# Refining an antibody Fv against a GlnB-like protein

Our target is nitrogen fixation nifHD region GlnB-like protein 1, from Methanothermobacter marburgensis.

Target sequence: MKMIRAIIRPEKSEEVADALDDAGFPALTKIDVIGRGKQKGIRFDEIYYDEIPKTMMLIVVDDADAERVVLVISESGYTGKIGDGKIFISPVENAYTVRTREEGL

Starting binder: VH: QVQLVQSGAEVKKPGSSVKVSCKASGYGFQYYAISWVRQAPGQGLEYLGIIAIENGYTNYNEKFKGRVTITADKSTSTAYMELSSLRSEDTAVYYCARNYQAKDKIRITADVWGQGTMVTVSS VL: DVVMTQSPLSLPVTLGQPASISCRSSQSLVDSQGRTLLYWFQQRPGQSPRRLIYKASKRDSGVPDRFSGSGSGTDFTLKISRVEAEDVGVYYCMQGIQLTVTFGQGTKLEIK

Predicted structure:
């Protein structure tokens, strides 16, 4: 299993979620976050880093589906401008359904 | 930029076959489906069929079953539609369109369309 | 097959005025998960279709906010709040509840 954490533009959140649903991945968690990018600003002759609202989408899928999900997110979240976000992939050892206590997805 | 580019216009005689290509770029071709829709001059839109690229599953509109064959080549990111036993009524613009393929089923969404291929069937 | 019926088939509109297109299906377009599988397409003269609205009410990226979709079950409406010259073309509804998708007959929008 892979965990996919996608940090995307909040205004693209609905479009990305719908694309994932259409691709067969309706289960996801959205988290409101504050991101600080590599870009620097200048204010009153001091360097500072801008912090901006982002949406993080958290999705756990089988290994075989990870590439498909990454492509769906990157494509549906795309504007071509700086700040489109980043997608992180990490392994997941196991998952348990709270209601049924069953292992796996 | 997601793009579907179709082959050029064709003129065919009745009883022959036509094969239209649809080359995809800018997305993960193997994780989507390609559907085919036609439009006769001055008429509406008519679904022909679909192919799920990853596993090759096809579904055809019953009206065209037996005459239409849809295939794909993953290595060239190209889908094909072949229509056999052509009649003058098959004169139309043929479109390909992209659809999402869900893990357990195809979902027809037609979110990106090719430019269309005019096929004229005349004696 | 699900029958999709549009009205009107011809819609002359004055620039800047609203337009409304109706689409009715022969059966419910709501799936077992509560999604409404109704789509709207615009076909400008000489162009391929372009998707405007998916899942009855959601605008695609790059579609102006003067376009809106509404409805449920079997009755759906596409509205244009203020018609612009670029909106000329034919509008189609499509059902996605069955693999053999079907389209409405089309509504030709013209400027009077």
């Amino acid at each position: 299993m892979k965990m996919i954490r996608a940090i995307i533009r909040p205004e693209k959140s609905e479009e990305v979620a719908d694309a994932l649903d259409d691709a067969g991945f309706p289960a996801l968690t959205k988290i409101d976050v504050i991101g600080r990018g590599k870009q620097k600003g200048i204010r009153f002759d001091e360097i500072y880093y801008d912090e901006i609202p982002k949406t993080m989408m958290l999705i756990v899928v089988d290994d075989a589906d990870a590439e498909r999900v990454v492509l769906v997110i990157s494509e549906s979240g795309y504007t071509g401008k700086i700040g489109d976000g980043k997608i992180f992939i990490s392994p997941v050892e196991n998952a348990y359904t709270v209601r049924t206590r069953e292992e796996g997805l | 930029q997601v793009q579907l580019v179709q082959s050029g216009a064709e003129v065919k005689k009745p009883g022959s076959s036509v094969k239209v290509s649809c080359k995809a770029s800018g997305y993960g071709f193997q994780y989507y489906a390609i559907s085919w829709v036609r439009q006769a001059p001055g008429q509406g839109l008519e679904y022909l069929g679909i192919i799920a690229i990853e596993n090759g599953y096809t579904n055809y509109n019953e009206k065209f079953k037996g005459r239409v064959t849809i295939t794909a080549d993953k290595s060239t990111s190209t889908a094909y539609m072949e229509l056999s036993s052509l009649r003058s009524e098959d004169t139309a613009v043929y479109y390909c369109a992209r659809n999402y393929q869900a893990k357990d089923k195809i979902r027809i969404t037609a979110d990106v369309w090719g430019q269309g291929t005019m096929v004229t069937v005349s004696s | 097959d699900v029958v999709m019926t549009q009205s009107p088939l011809s819609l002359p509109v004055t620039l800047g005025q609203p337009a409304s297109i109706s689409c009715r299906s022969s059966q419910s377009l709501v799936d077992s998960q509560g999604r409404t599988l109704l789509y709207w397409f615009q076909q400008r003269p000489g162009q391929s279709p372009r998707r405007l609205i998916y899942k009855a009410s959601k605008r695609d990226s790059g579609v102006p906010d003067r376009f809106s979709g509404s409805g449920s079950g079997t009755d759906f409406t596409l509205k244009i709040s203020r018609v612009e010259a670029e909106d000329v073309g034919v509008y189609y509804c499509m059902q996605g509840i069955q693999l053999t998708v079907t389209f409405g007959q089309g509504t030709k929008l013209e400027i009077k």

Every structure and outcome I describe comes from computation, not from experiment.

## Round 1

We begin with four swaps: H:tyrosine 31 to glutamine, H:tyrosine 32 to methionine, H:tyrosine 100 to histidine and L:arginine 35 to valine. H: and L: mark the binder's heavy and light chains, each numbered sequentially; target residues have no prefix.

H:Tyr31 lies against Glu67, Arg68 and Leu71 on one target helix, hydrogen-bonding to the first two, while H:Tyr32 bonds to Glu75. On another helix, H:Tyr100 covers Ala19, Asp22 and Ala23, and L:Arg35 forms a salt bridge with Asp21.

If I had to sum up the prediction in a word, it'd be worse. No reliable pose emerges. Losing aromatic packing and a charge pair could both hurt, but I can't separate them. The starting design remains our baseline.

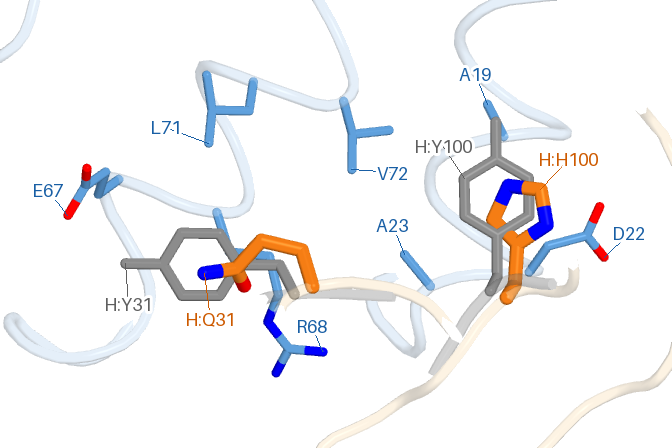
H:tyrosine 100 to histidine and H:tyrosine 31 to glutamine, old side chains gray and new ones orange, with target residues including Ala19, Asp22, Glu67 and Arg68 in blue. Here and below, any dashes link polar atoms that lie close in one sampled model; the description keeps to bonds found in a majority of the models.

## Round 2

Next come H:asparagine 55 to serine, at a CDR-H2 position without steady contact, and H:glutamine 101 to valine in CDR-H3, where the glutamine makes a backbone hydrogen bond to Arg68.

Should the binder carry these swaps, its predicted affinity rises sharply, so this becomes the baseline. H:Ser55 makes no steady contact, and H:Val101 only grazes Asp22, Ala23 and Arg68. Three salt bridges disappear elsewhere, and H:Asp111 now sits near the similarly charged Glu75. These contacts don't explain the gain; perhaps the branched valine shapes its loop favorably.

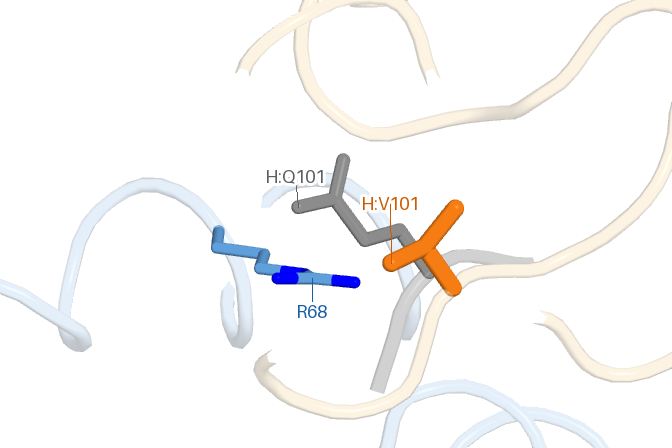
H:glutamine 101 to valine, with target Arg68.

## Round 3

Now take H:glutamine 30 to arginine in CDR-H1 and H:lysine 105 to glutamate in CDR-H3. Neither original residue holds on to the target.

In this variant, the modelled interaction is roughly preserved, and the baseline stays. Neither replacement engages the target, which may be why the charge changes are tolerated. Elsewhere, H:Ala102 meets Ala23 and L:Ser61 bonds to Lys12, without evident benefit.

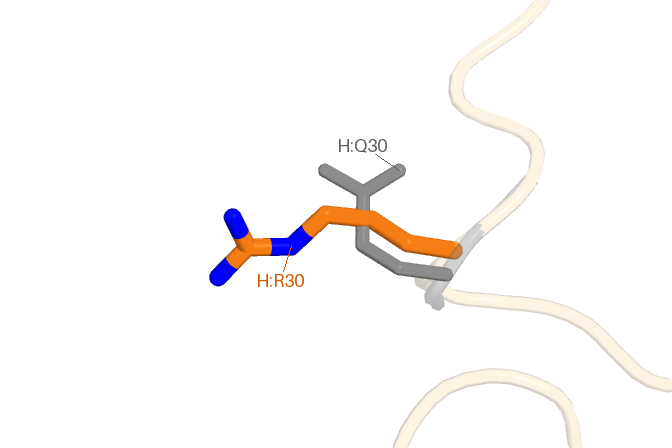
H:glutamine 30 to arginine, with no target residue near enough to draw.

## Round 4

Here we examine H:tyrosine 31 to glutamate and H:lysine 103 to aspartate. The tyrosine bonds to Glu67 and rests against it, Arg68 and Leu71; the lysine skims Ala23, Gly24 and Arg68.

Predicted binding is greatly diminished, with no dependable pose, so we drop both. My inference is that losing a ring and adding acids suits this acid-rich surface poorly.

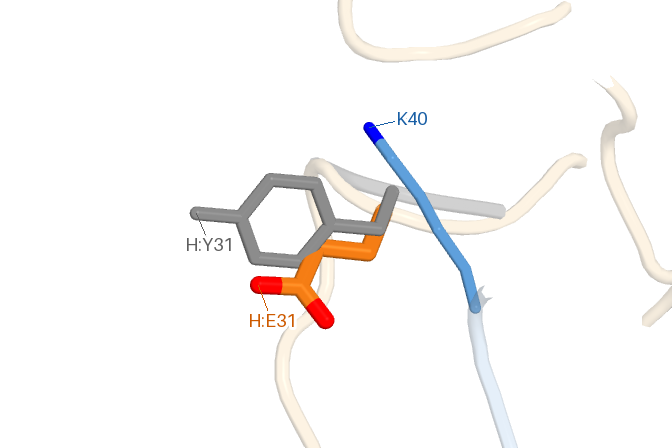
H:tyrosine 31 to glutamate, with the old binder laid onto the new pose and target Lys40 shown.

## Round 5

This round combines H:glycine 28 to alanine and L:threonine 100 to proline with two reversions, H:serine 55 to asparagine and H:valine 101 to glutamine. The glycine brushes Leu71, the valine has its light contacts, and the other two have no steady partner.

In a word, the computed verdict is worse. H:Ala28 packs against Leu71, H:Gln101 regains its bond to Arg68, and two salt bridges return, while the other replacements stay uninvolved. Undoing round 2 plausibly outweighs those additions. We keep the baseline.

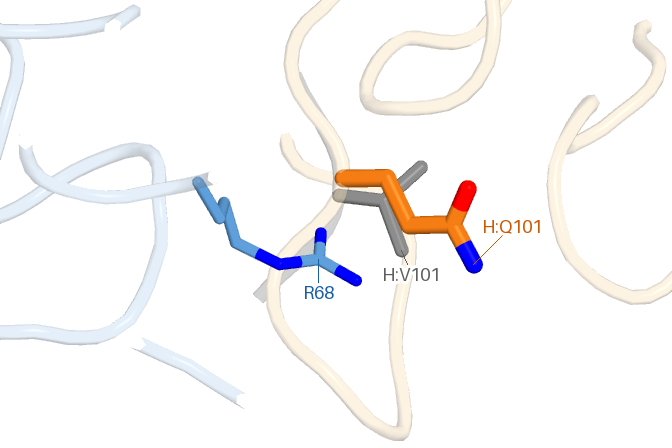
H:valine 101 to glutamine, with target Arg68.

## Round 6

Consider H:serine 55 to asparagine, H:valine 101 to asparagine, H:isoleucine 108 to leucine and H:alanine 110 to phenylalanine. Of the originals, only the valine reaches the target, and faintly.

Should the binder carry all four, its affinity is expected to hold about steady, so the baseline stands. H:Asn101 makes the backbone bond to Arg68; the others find no lasting contact. Valine is apparently replaceable in this company, perhaps because the other CDR-H3 swaps compensate.

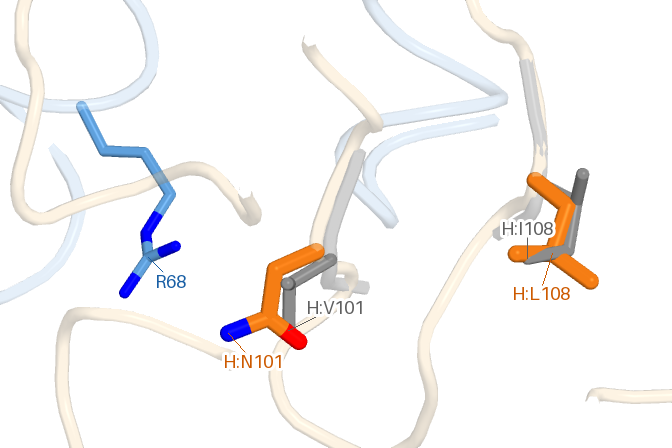
H:valine 101 to asparagine and H:isoleucine 108 to leucine, with target Arg68.

## Round 7

We turn to H:tyrosine 100 to isoleucine and L:arginine 35 to glutamine. These replace the CDR-H3 ring over Ala19, Asp22 and Ala23, and the CDR-L1 charge paired with Asp21.

In this variant, the predicted interaction is severely weakened, and we keep neither swap. The pose is too uncertain to read. Small alanines may offer a flat seat that suits a ring, and glutamine cannot form a salt bridge; either could matter.

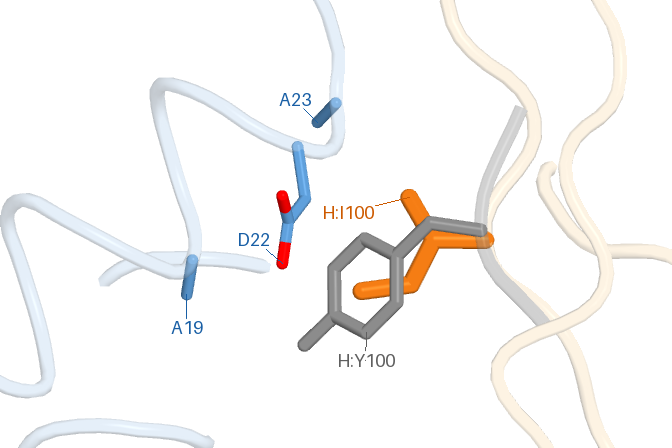
H:tyrosine 100 to isoleucine, with target Ala19, Asp22 and Ala23.

## Round 8

Here we examine H:valine 101 to methionine and, in the framework, L:tyrosine 54 to histidine. The valine grazes Asp22, Ala23 and Arg68; the tyrosine both packs against Asp18 and hydrogen-bonds to it.

Computed binding is diminished, leaving the baseline in place. H:Met101 makes the backbone bond to Arg68. L:His54 keeps the hydrogen bond but loses the packing, and L:Lys58 loses its hold on Glu14 and its packing against Asp18. A looser light-chain fit may contribute.

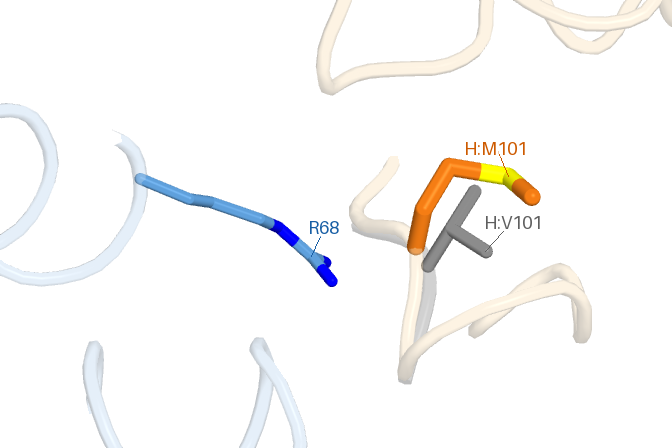
H:valine 101 to methionine, with target Arg68.

## Round 9

What about H:tyrosine 100 to lysine with H:arginine 107 to lysine? The tyrosine covers the alanine patch, and the arginine hydrogen-bonds to the backbone of Asp21.

If I had to sum up this prediction, it'd be much worse. No trustworthy pose appears, and we discard the pair. Added positive charge seemingly cannot replace the ring's packing and arginine's hydrogen-bonding geometry together.

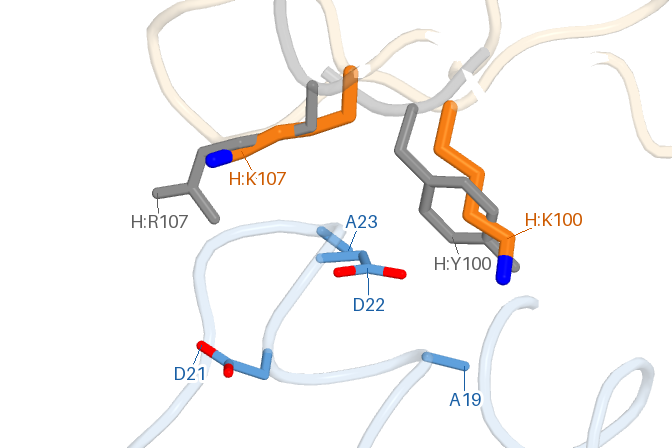
H:tyrosine 100 to lysine and H:arginine 107 to lysine, with target Ala19, Asp21, Asp22 and Ala23.

## Round 10

Now we have H:glutamine 30 to arginine, H:alanine 110 to methionine, H:aspartate 111 to glycine and L:threonine 100 to proline. The aspartate, in CDR-H3, sits close to Glu75; the rest lack steady contacts.

Should the binder carry this set, its predicted affinity rises, and all four enter the baseline. None of the new residues grips the target, though L:Arg35 now packs against Asp21. Relieving repulsion between two acids is my likeliest explanation, but that swap isn't tested alone.

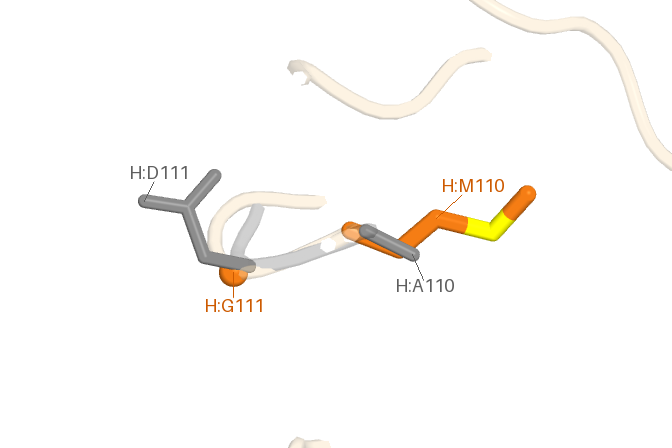
H:aspartate 111 to glycine and H:alanine 110 to methionine, with no target residue near enough to draw.

## Round 11

Within CDR-H3, we try H:valine 101 to asparagine and H:glycine 111 to alanine. The valine still skims the target, while the glycine has no steady partner.

In this variant, the modelled interaction is slightly weakened, so the baseline holds. H:Asn101 makes the backbone bond to Arg68, H:Lys103 pairs with Asp65, and H:Ala111 stays unengaged. The contacts don't account for the small loss.

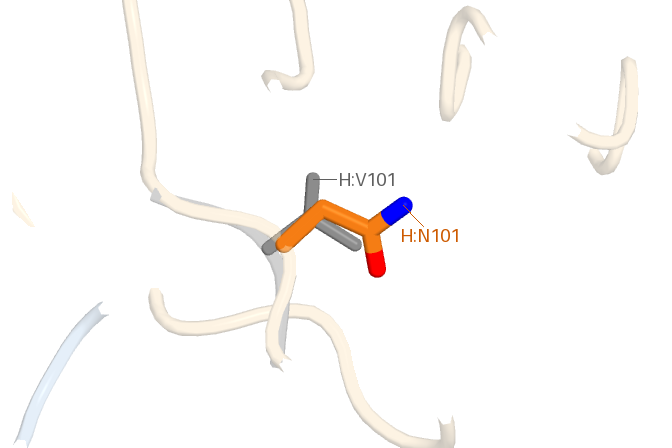
H:valine 101 to asparagine, with no target residue near enough to draw.

## Round 12

Here we examine H:threonine 109 to histidine and L:lysine 55 to asparagine. The threonine just reaches Asp22, while the lysine, in CDR-L2, bridges both Asp21 and Asp22.

Predicted binding is sharply diminished, and both swaps are dropped. H:His109 packs against Asp22 and bonds to it, and L:Arg35 also pairs with that acid, but L:Asn55 merely brushes Asp18. I suspect these gains cannot repay the lost double salt bridge.

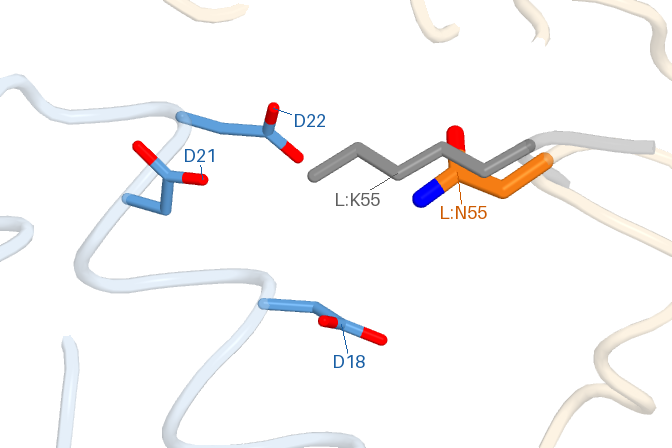
L:lysine 55 to asparagine, with target Asp18, Asp21 and Asp22.

## Round 13

Next are H:tyrosine 32 to tryptophan and L:lysine 55 to tyrosine. In this baseline, H:Tyr32 lightly touches Val72 and Glu75, and the lysine holds its two aspartates.

My one word for the computed result is worse, so the baseline stays. H:Trp32 settles against Val72, while L:Tyr55 rests on Asp18 and hydrogen-bonds to Asp22. Both variants lacking this lysine fall behind, suggesting its charge matters, though each includes another swap.

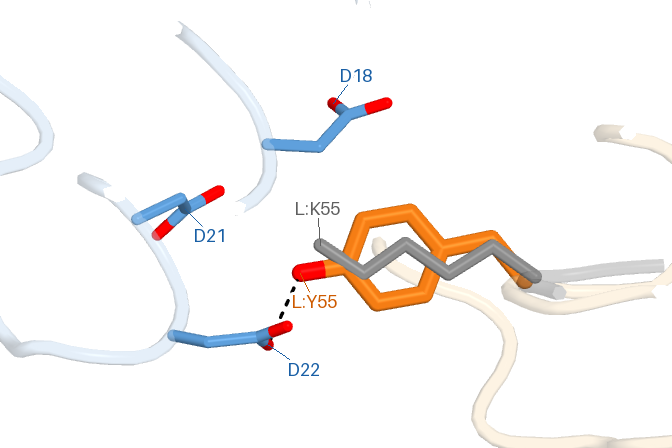
L:lysine 55 to tyrosine, with target Asp18, Asp21 and Asp22.

## Round 14

Take H:tyrosine 27 to lysine, in CDR-H1, and L:tyrosine 54 to arginine. The first tyrosine grazes Glu75; the second packs against Asp18 and bonds to it.

Should the binder carry both, its predicted affinity rises slightly, and they join the baseline. H:Lys27 only brushes Leu71, while L:Arg54 keeps the packing on Asp18 and forms a salt bridge with it. Unlike histidine, arginine offers length and a dependable charge, which may help. So may new contacts from H:Gln1 to Tyr78, H:Tyr32 to Glu75 and H:Thr109 to Asp22, although L:Lys58 loses its bridge to Glu14.

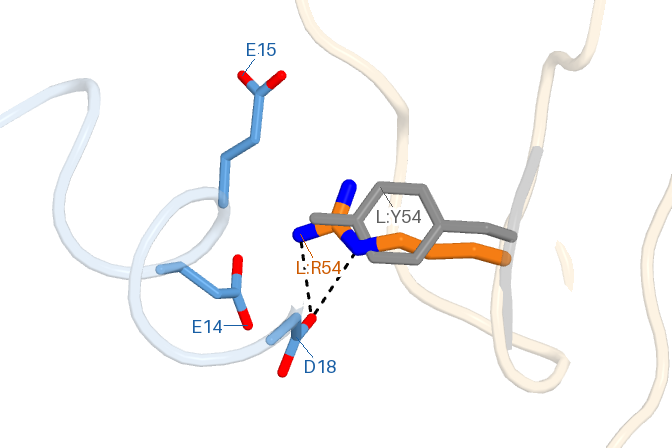
L:tyrosine 54 to arginine, with target Glu14, Glu15 and Asp18.

## What this target wants

The best design combines rounds 2, 10 and 14. It has a confidently modelled interface and is predicted to bind far better than the start.

Final binder: VH: QVQLVQSGAEVKKPGSSVKVSCKASGKGFRYYAISWVRQAPGQGLEYLGIIAIESGYTNYNEKFKGRVTITADKSTSTAYMELSSLRSEDTAVYYCARNYVAKDKIRITMGVWGQGTMVTVSS VL: DVVMTQSPLSLPVTLGQPASISCRSSQSLVDSQGRTLLYWFQQRPGQSPRRLIRKASKRDSGVPDRFSGSGSGTDFTLKISRVEAEDVGVYYCMQGIQLPVTFGQGTKLEIK

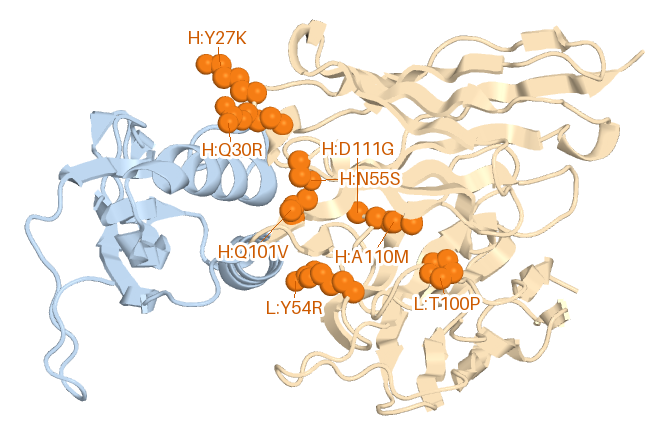
The whole final complex, target pale blue and binder pale orange, with side chains that differ from the start as orange spheres.

The predictions favor positive side chains placed against the target's helical acids: L:Arg54 and L:Lys58 at Asp18, L:Arg35 at Asp21, L:Lys55 across Asp21 and Asp22, and H:Arg98 at Glu75. They also favor keeping two aromatic residues, H:Tyr31 against Glu67, Arg68 and Leu71, and H:Tyr100 over Ala19, Asp22 and Ala23, supported by hydrogen bonds from H:Tyr32 and H:Arg107. Within CDR-H3, they lean toward the compact, uncharged H:Val101 and H:Gly111.

Because the swaps come in groups, each preference is an inference. Still, the predictions argue against replacing those two tyrosines, neutralizing L:Arg35 or L:Lys55, placing acids beside Glu67 or Glu75, and assuming that extra contacts alone make a better design.